# Swaps in a minibinder against a T/G mismatch-specific endonuclease

A tryptophan on a strand marked this binding site on the target, a T/G mismatch-specific endonuclease from Actinomycetes. Nearby ran a helix bearing both hydrophobic and acidic side chains. The structures here were computed, and each outcome is a prediction from a modelled interface, not a measurement.

Target sequence: MTAQTFVSPPVSAAARSTMRANRGRDTGPELAIRSRLHRAGLRYRVDLPLPFDRRRRADLGFTRVGLYVFVDGCFWHGCPKHFVIPKTRTDFWVAKIESNRRRDRDTDDRLRELGATPLRIWEHTPAAVACDLIRATYFELAVPGRL

Starting binder, 94 residues: DERFKEIAKKVLRAMNDGAEDPKAAISDEELVESVRFLAEKSPRARARYDRIFPGGATDAEIVRYARENGRAALAALLAALPHFFPLYPRDVDQ

Structure prediction before any mutation:
Amino acid sequence: MTAQTFVSPPVSAAARSTMRANRGRDTGPELAIRSRLHRAGLRYRVDLPLPFDRRRRADLGFTRVGLYVFVDGCFWHGCPKHFVIPKTRTDFWVAKIESNRRRDRDTDDRLRELGATPLRIWEHTPAAVACDLIRATYFELAVPGRL
Amino acid sequence: DERFKEIAKKVLRAMNDGAEDPKAAISDEELVESVRFLAEKSPRARARYDRIFPGGATDAEIVRYARENGRAALAALLAALPHFFPLYPRDVDQ
Repeated sequence: MTAQTFVSPPVSAAARSTMRANRGRDTGPELAIRSRLHRAGLRYRVDLPLPFDRRRRADLGFTRVGLYVFVDGCFWHGCPKHFVIPKTRTDFWVAKIESNRRRDRDTDDRLRELGATPLRIWEHTPAAVACDLIRATYFELAVPGRL
Repeated sequence: DERFKEIAKKVLRAMNDGAEDPKAAISDEELVESVRFLAEKSPRARARYDRIFPGGATDAEIVRYARENGRAALAALLAALPHFFPLYPRDVDQ
């Protein structure tokens, strides 16, 4: 693999994100979280369809407690830390990111209306921190009356 | 409520910036304020507090626990946020 393979990343990295970025040799952010959750003994579902719209999916889910976890790509959702607005087709990309963020909010609101709990995390969040947040949220939801 | 929101937003910003220890973004005083606020306002947080500190706790004991159990303390804080105000951890400033 040459350095030139990684020279044109913005749209190409986004296109490669159909592959959920960093698959293969390197553990992607989602896989790192899943590995930690597995070692902690939590039984999660992957790519879980949402109860109000089967075409929308959570990256991870815990149906028993109604917890739906989204690990959002920095590129597609306009992470303020890693996203750089392309100088070409700027209006298109601004509108695309805003559209994605609006859909994210709609999804989260609909889940909450059903009594479910959405949890939305940037992919650049350290896996240990993300796992701790997911575990804590899971147990907060799982323990009736005492927590 | 506004004080707790301010504290929570500091932690969320640190998390969104990729910090390994987002709670380091807040002071010992802010840690204590958040723990006591949650225990006052949330029956679940109260039950957790009573389990950890069965006779109550001094501010120093709260700080020591949170520093020694940082991931658990952080996780408890962040899990409680949606119950108090409509925040999306990813979009903390919106």

Binder helix 1 set N16 against that tryptophan, target W122, and M15 against target V129 and L133. Helix 5 lay along target D132 to T137, helix 3 reached target E140, and the C-terminal tail placed R90 by target D72, D104 and W122. Each round applied swaps to the current lead, the best binder up to that point.

## Round 1: N16R+R51M

N16 in helix 1 rested on target W122, with a backbone hydrogen bond to H124, while R51 in helix 3 grazed target R146. For the N16R+R51M variant, predicted affinity fell relative to the starting design. No reliable bound arrangement emerged. Arginine may have been too long for the space beside the tryptophan, though neither swap was tried alone.

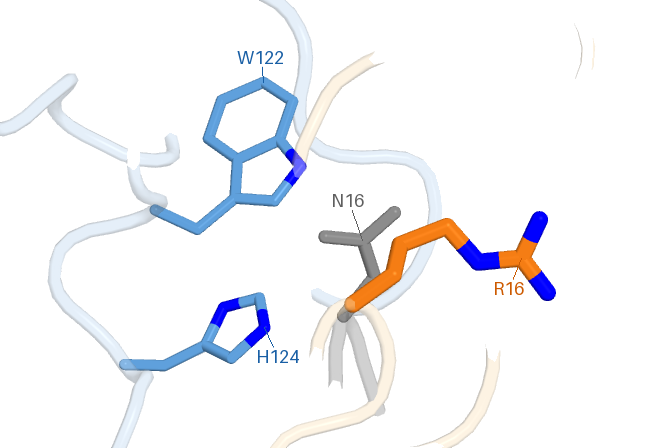
N16R beside target W122 and H124, with the old side chain gray, the new one orange and target residues blue. These views use one predicted model apiece and draw its polar contacts as dashes; the text follows the consensus of the predictions, so the two can differ.

## Round 2: K23W+Y88L

Loop residue K23 had no lasting target contact, whereas Y88 in the tail lay against target R105, D108 and R112 and hydrogen-bonded to D109. The K23W+Y88L interface was predicted to bind worse. Its geometry was uncertain, but leucine lacks both the broad ring and the hydroxyl that tyrosine had offered this charged patch.

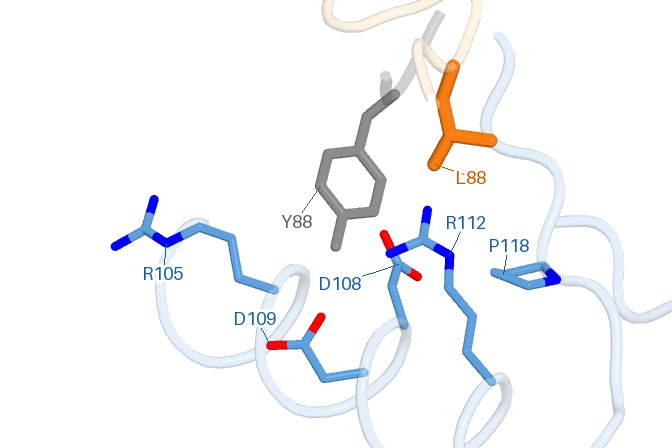
Y88L with target R105, D108, D109, R112 and P118.

## Round 3: Y88L

This swap replaced only the tail tyrosine, the hydrogen-bond partner of target D109. Once Y88L was made, the binder was expected to grip more loosely than the current lead. It could not be placed with confidence. The leucine was thus enough to cause a predicted loss in the starting design, possibly by giving up the tyrosine's contacts.

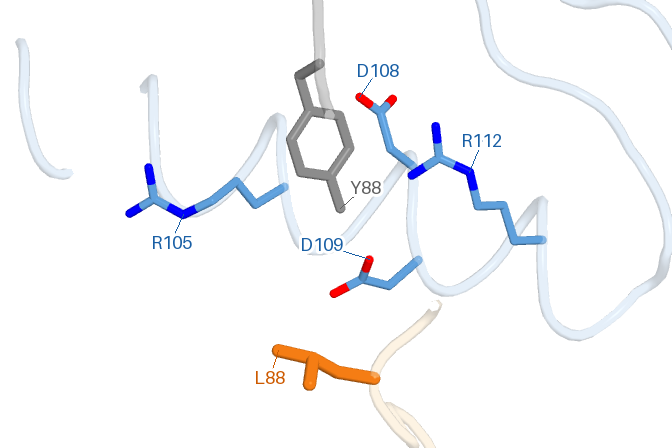
Y88L laid onto the earlier design's pose, with target R105, D108, D109 and R112.

## Round 4: N16R+R51G

The binder residues replaced were again N16, on target W122 and H124, and R51, at the edge of target R146. Variant N16R+R51G showed a large loss in computed affinity. Its position on the target was unresolved. It differed from the round 1 variant only by glycine at 51, which may have added a cost by loosening helix 3.

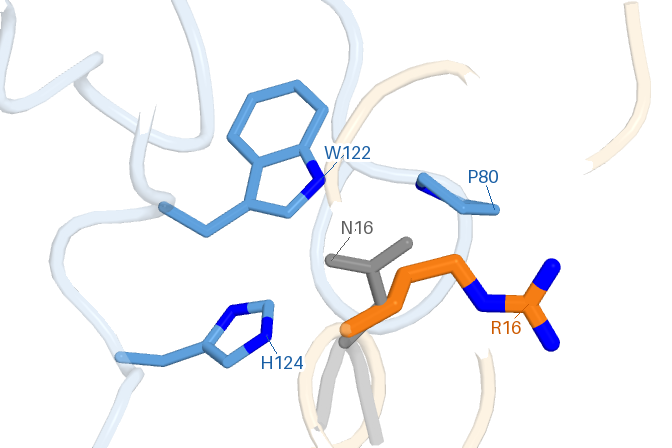
N16R with target P80, W122 and H124.

## Round 5: P86G+Y88L

In the tail, P86 had no regular partner, and Y88 touched target R105, D108, D109 and R112. Relative to the starting design, P86G+Y88L was predicted to bind better, and it became the current lead.

L88 settled against target R112 and P118. Binder P89 met target L119, D91 formed a salt bridge with target R112, and D93 hydrogen-bonded to target W122, while R90 gave up contacts with target D72, H77 and D104. Since Y88L alone had fared worse, replacing the rigid proline with glycine probably let the tail rearrange to suit the leucine. P86G was never tried by itself.

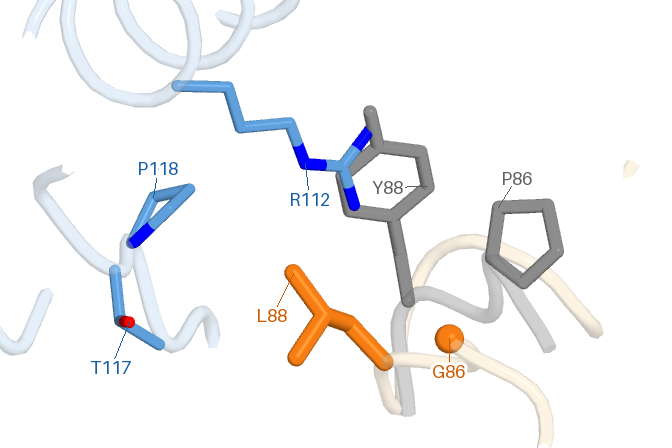
P86G+Y88L with target R112, T117 and P118, the old binder laid onto the new pose.

## Round 6: D21N

D21 sat in the loop after helix 1, without a consistent target contact. With D21N, predicted binding weakened sharply. There was no dependable bound model, so contacts could not explain the result. The negative charge may have helped shape this loop.

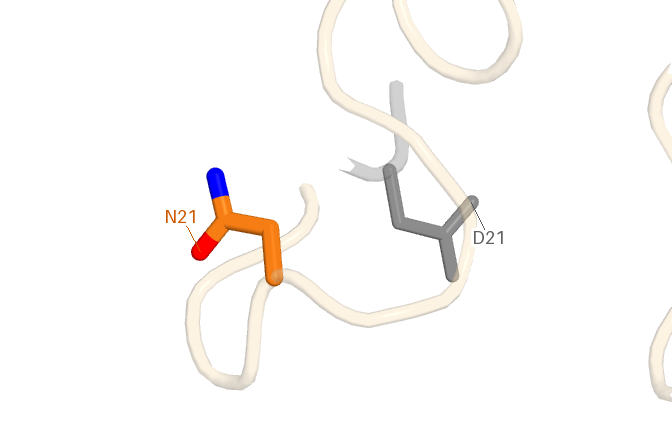
D21N laid onto the earlier design's pose, with no target residue near enough to draw.

## Round 7: K23W+A60E

Neither K23 in the loop nor A60 in helix 4 engaged the target steadily. For the K23W+A60E variant, predicted affinity fell far below that of the current lead. The new side chains also stayed off the target, yet the tail changed partners: L88 and D91 lost target R112, and D93 lost target W122, while L88 gained target D108 and R90 regained target D72 and H77. The effect was presumably indirect.

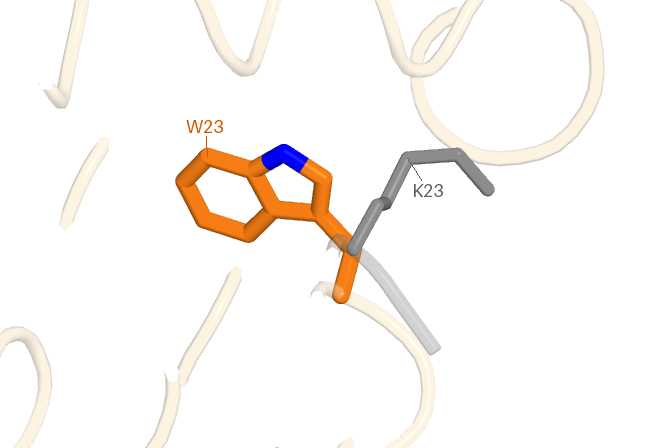
K23W, with no target residue close enough to show.

## Round 8: L12I+S27T

L12 in helix 1 and S27 in the following loop both lacked stable target contacts. The L12I+S27T interface was predicted to bind better, and both swaps were carried forward. Neither new residue found a partner, although binder Q94 gained target P80 and D93 lost its bond to target W122. The β-branched side chains may have adjusted the binder's own packing, but the contacts gave no clear explanation.

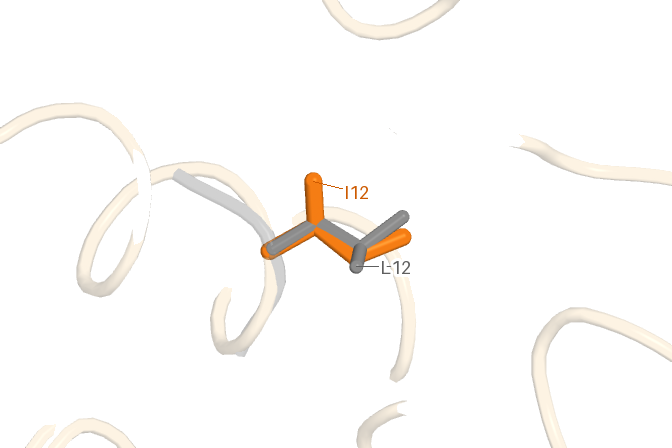
L12I, with no target residue within drawing range.

## Round 9: A19V+R71K

Loop residue A19 brushed target P126 and V129, and R71 in helix 5 leaned on target D132. Once A19V+R71K was made, the binder was expected to hold on far more loosely than the current lead. V19 gained nothing, and K71 lost the aspartate. Lysine may have been a poor substitute for arginine's longer reach and broad charged group, though the valine could also have contributed.

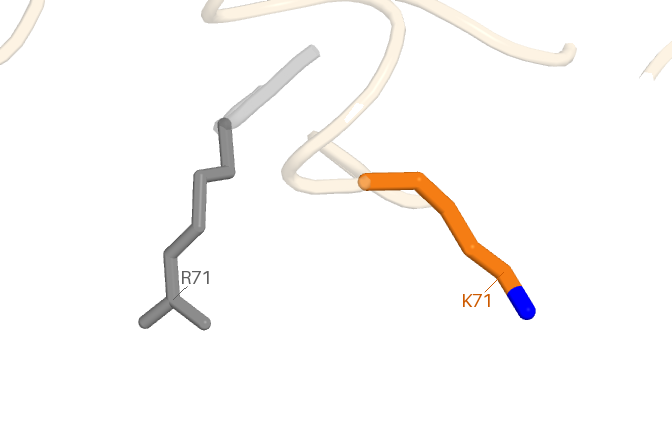
R71K, the old binder laid onto the new pose, with no target residue near enough to draw.

## Round 10: L74G+A80R

In helix 5, L74 lightly touched target D132, and A80 just reached target E140. Variant L74G+A80R showed a large loss in predicted affinity. R80 lay against target E140, but the binder shifted, bringing R71 onto target V129 and taking L88 and D91 off target R112. Glycine may have destabilized the helix, or the arginine may have displaced it.

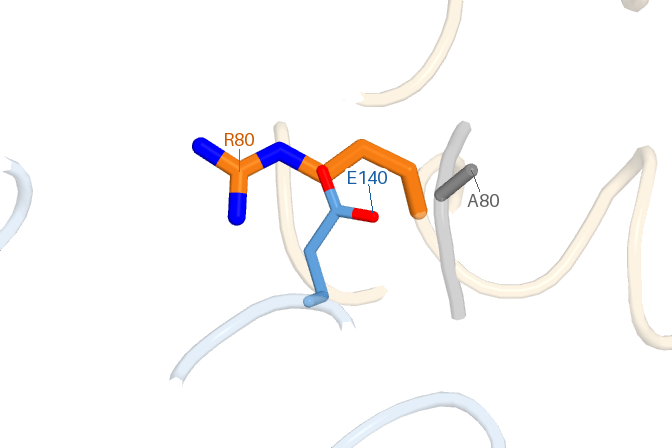
A80R with target E140.

## Round 11: L78Y

L78 in helix 5 skimmed target V129 and L133. Relative to the current lead, L78Y was predicted to bind worse. The tyrosine pressed against target L119 and L133 and hydrogen-bonded to the backbone of R120, but the binder moved. Among other changes, L88 traded target R112 and P118 for R105. The larger ring probably won its local contacts at the expense of the overall fit.

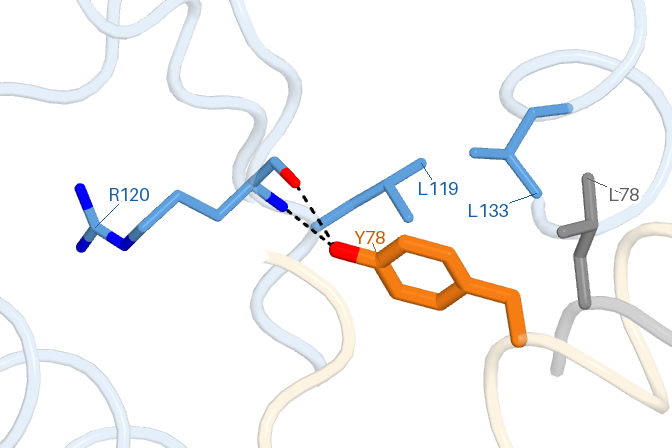
L78Y with target L119, R120 and L133, the old binder laid onto the new pose.

## Round 12: R44L+R48N

In helix 3, R44 rested on target E140 and hydrogen-bonded to the backbone of A142, while binder R48 grazed that same glutamate. With R44L+R48N, predicted binding held about steady, and the current lead was kept. L44 touched target V143, and N48 had no partner. Either the arginines contributed little or the new hydrophobic contact offset their loss.

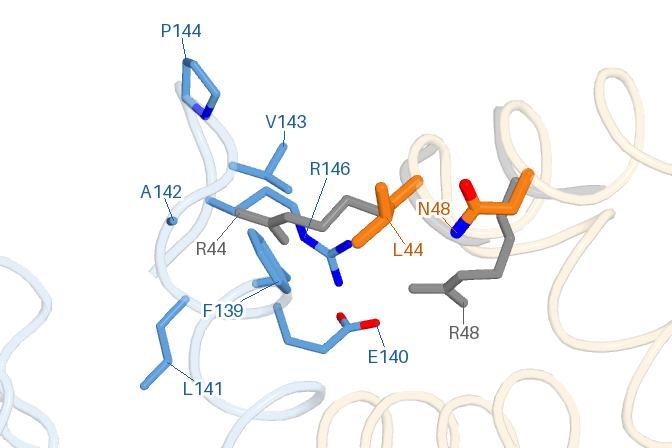
R44L+R48N with target F139 through P144 and R146.

## Round 13: F84H

F84 in helix 5 made no sustained contact with the target. For the F84H variant, predicted affinity rose, making it the current lead. H84 made none either, so direct contacts did not account for the gain. A smaller, more polar ring may have suited the junction between helix and tail.

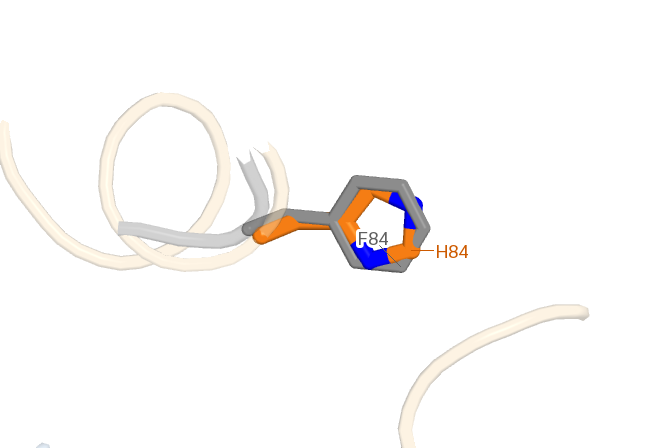
F84H, with no target residue close enough to show.

## Round 14: A19L+A47F

A19 lay at the fringe of target P126 and V129, and A47 in helix 3 had no regular partner. The A19L+A47F interface was predicted to bind far worse. Neither larger side chain added contact, and binder R90 exchanged its bond to the target R120 backbone for a salt bridge with D104. The extra bulk may have strained the binder at either position.

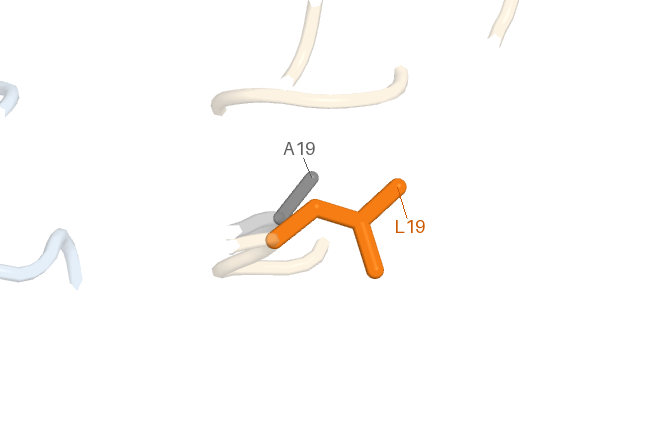
A19L, with no target residue within drawing range.

## Round 15: R51Y+R90L

R51 had no lasting contact in the current lead. R90 formed a salt bridge with target D72, hydrogen-bonded to the R120 backbone and lay against W122 and the like-charged R120. Once R51Y+R90L was made, the modelled grip was far looser. L90 kept only target W122, and Y51 found no partner. Losing the arginine's polar bonds was the likelier cause, though it was not isolated.

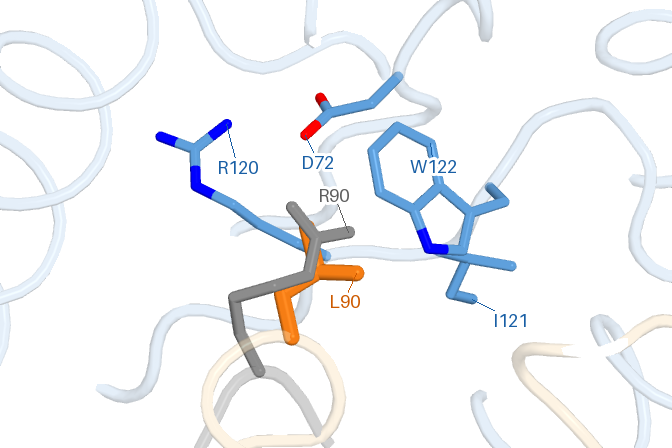
R90L with target D72, R120, I121 and W122.

## Round 16: M15V+N16Q

In helix 1, M15 nestled against target V129 and L133, and N16 engaged target W122 and H124. Variant M15V+N16Q showed a large loss in computed affinity. Q16 kept the asparagine's contacts, but V15 only grazed target T125, V129 and L133, and binder R90 again traded its backbone bond for target D104. Valine was probably too short to cover the hydrophobic patch, although a cost from glutamine could not be excluded.

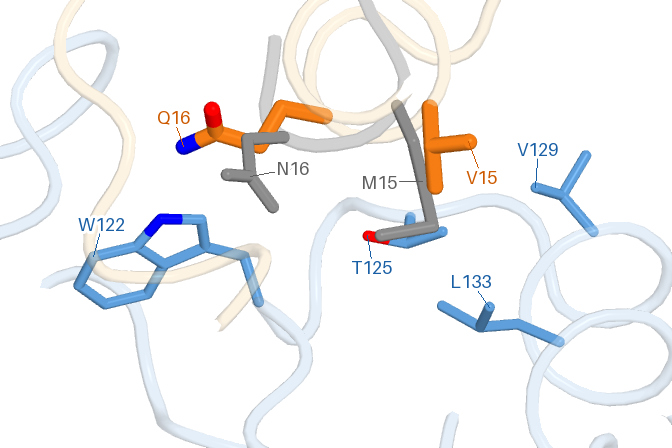
M15V+N16Q with target W122, T125, V129 and L133.

## Round 17: R71G+H83R

In helix 5, R71 formed a salt bridge with target D132 near R135, and H83 lay on target E140. Relative to the current lead, R71G+H83R was predicted to bind much worse. G71 lost contact, R83 moved to target L141, and R90 lost its bond to the target R120 backbone. Gains elsewhere, including a salt bridge from R48 to target E140, did not compensate. Glycine may have cost helix stability as well as a charge pair.

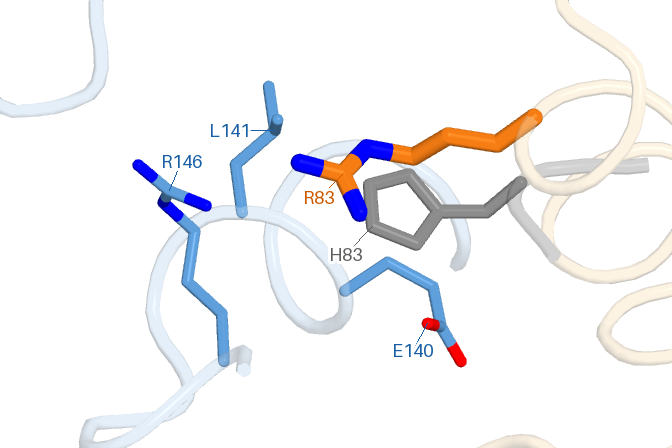
H83R with target E140, L141 and R146.

## Round 18: P43M+R90I

P43 in helix 3 had no stable partner, while R90 engaged target D72, R120 and W122. With P43M+R90I, predicted binding weakened greatly. No trustworthy placement was found. Like leucine, isoleucine cannot supply arginine's charge or side-chain hydrogen bonds, which suggested the same cause as in round 15, although removing the proline may also have mattered.

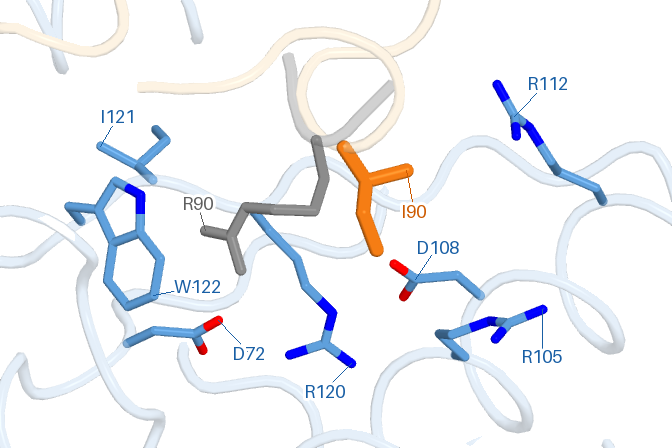
R90I laid onto the earlier design's pose, with target residues including D72, R120 and W122.

## The final design and what the predictions favored

The best design came from round 13. It carried L12I+S27T+F84H+P86G+Y88L and was predicted to bind far better than the start, with a confidently modelled interface.

Final binder: DERFKEIAKKVIRAMNDGAEDPKAAITDEELVESVRFLAEKSPRARARYDRIFPGGATDAEIVRYARENGRAALAALLAALPHHFGLLPRDVDQ

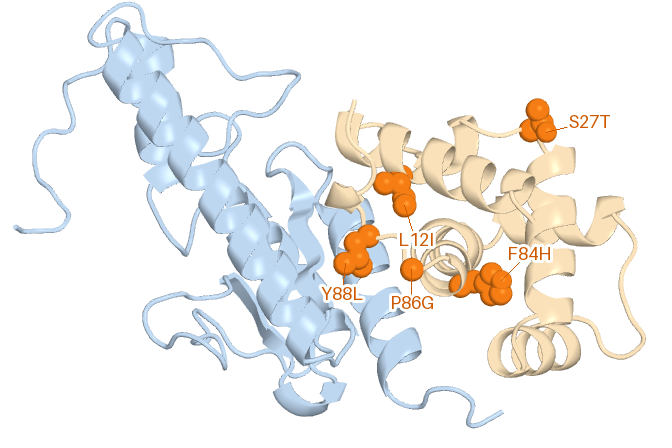
The final complex, with the target pale blue, the binder pale orange and side chains that differ from the start as orange spheres.

The predictions favored a long hydrophobic side chain at binder position 15 for target V129 and L133, and a compact amide at 16 beside target W122. They favored arginine at 90, for target D72 and the R120 backbone, and at 71, for target D132. These preferences were inferred from paired swaps. Leucine at 88 was favored when glycine at 86 accompanied it, with L88, P89 and D91 covering target R112, P118 and L119.

The predictions went against tyrosine at binder position 78, asparagine at 21, and the variants that put glycine in helices or added bulk at 19, while 44 and 48 tolerated change. New contacts did not guarantee a predicted gain, and most of the retained swaps lay off the interface, where they may have helped position the residues that met the target.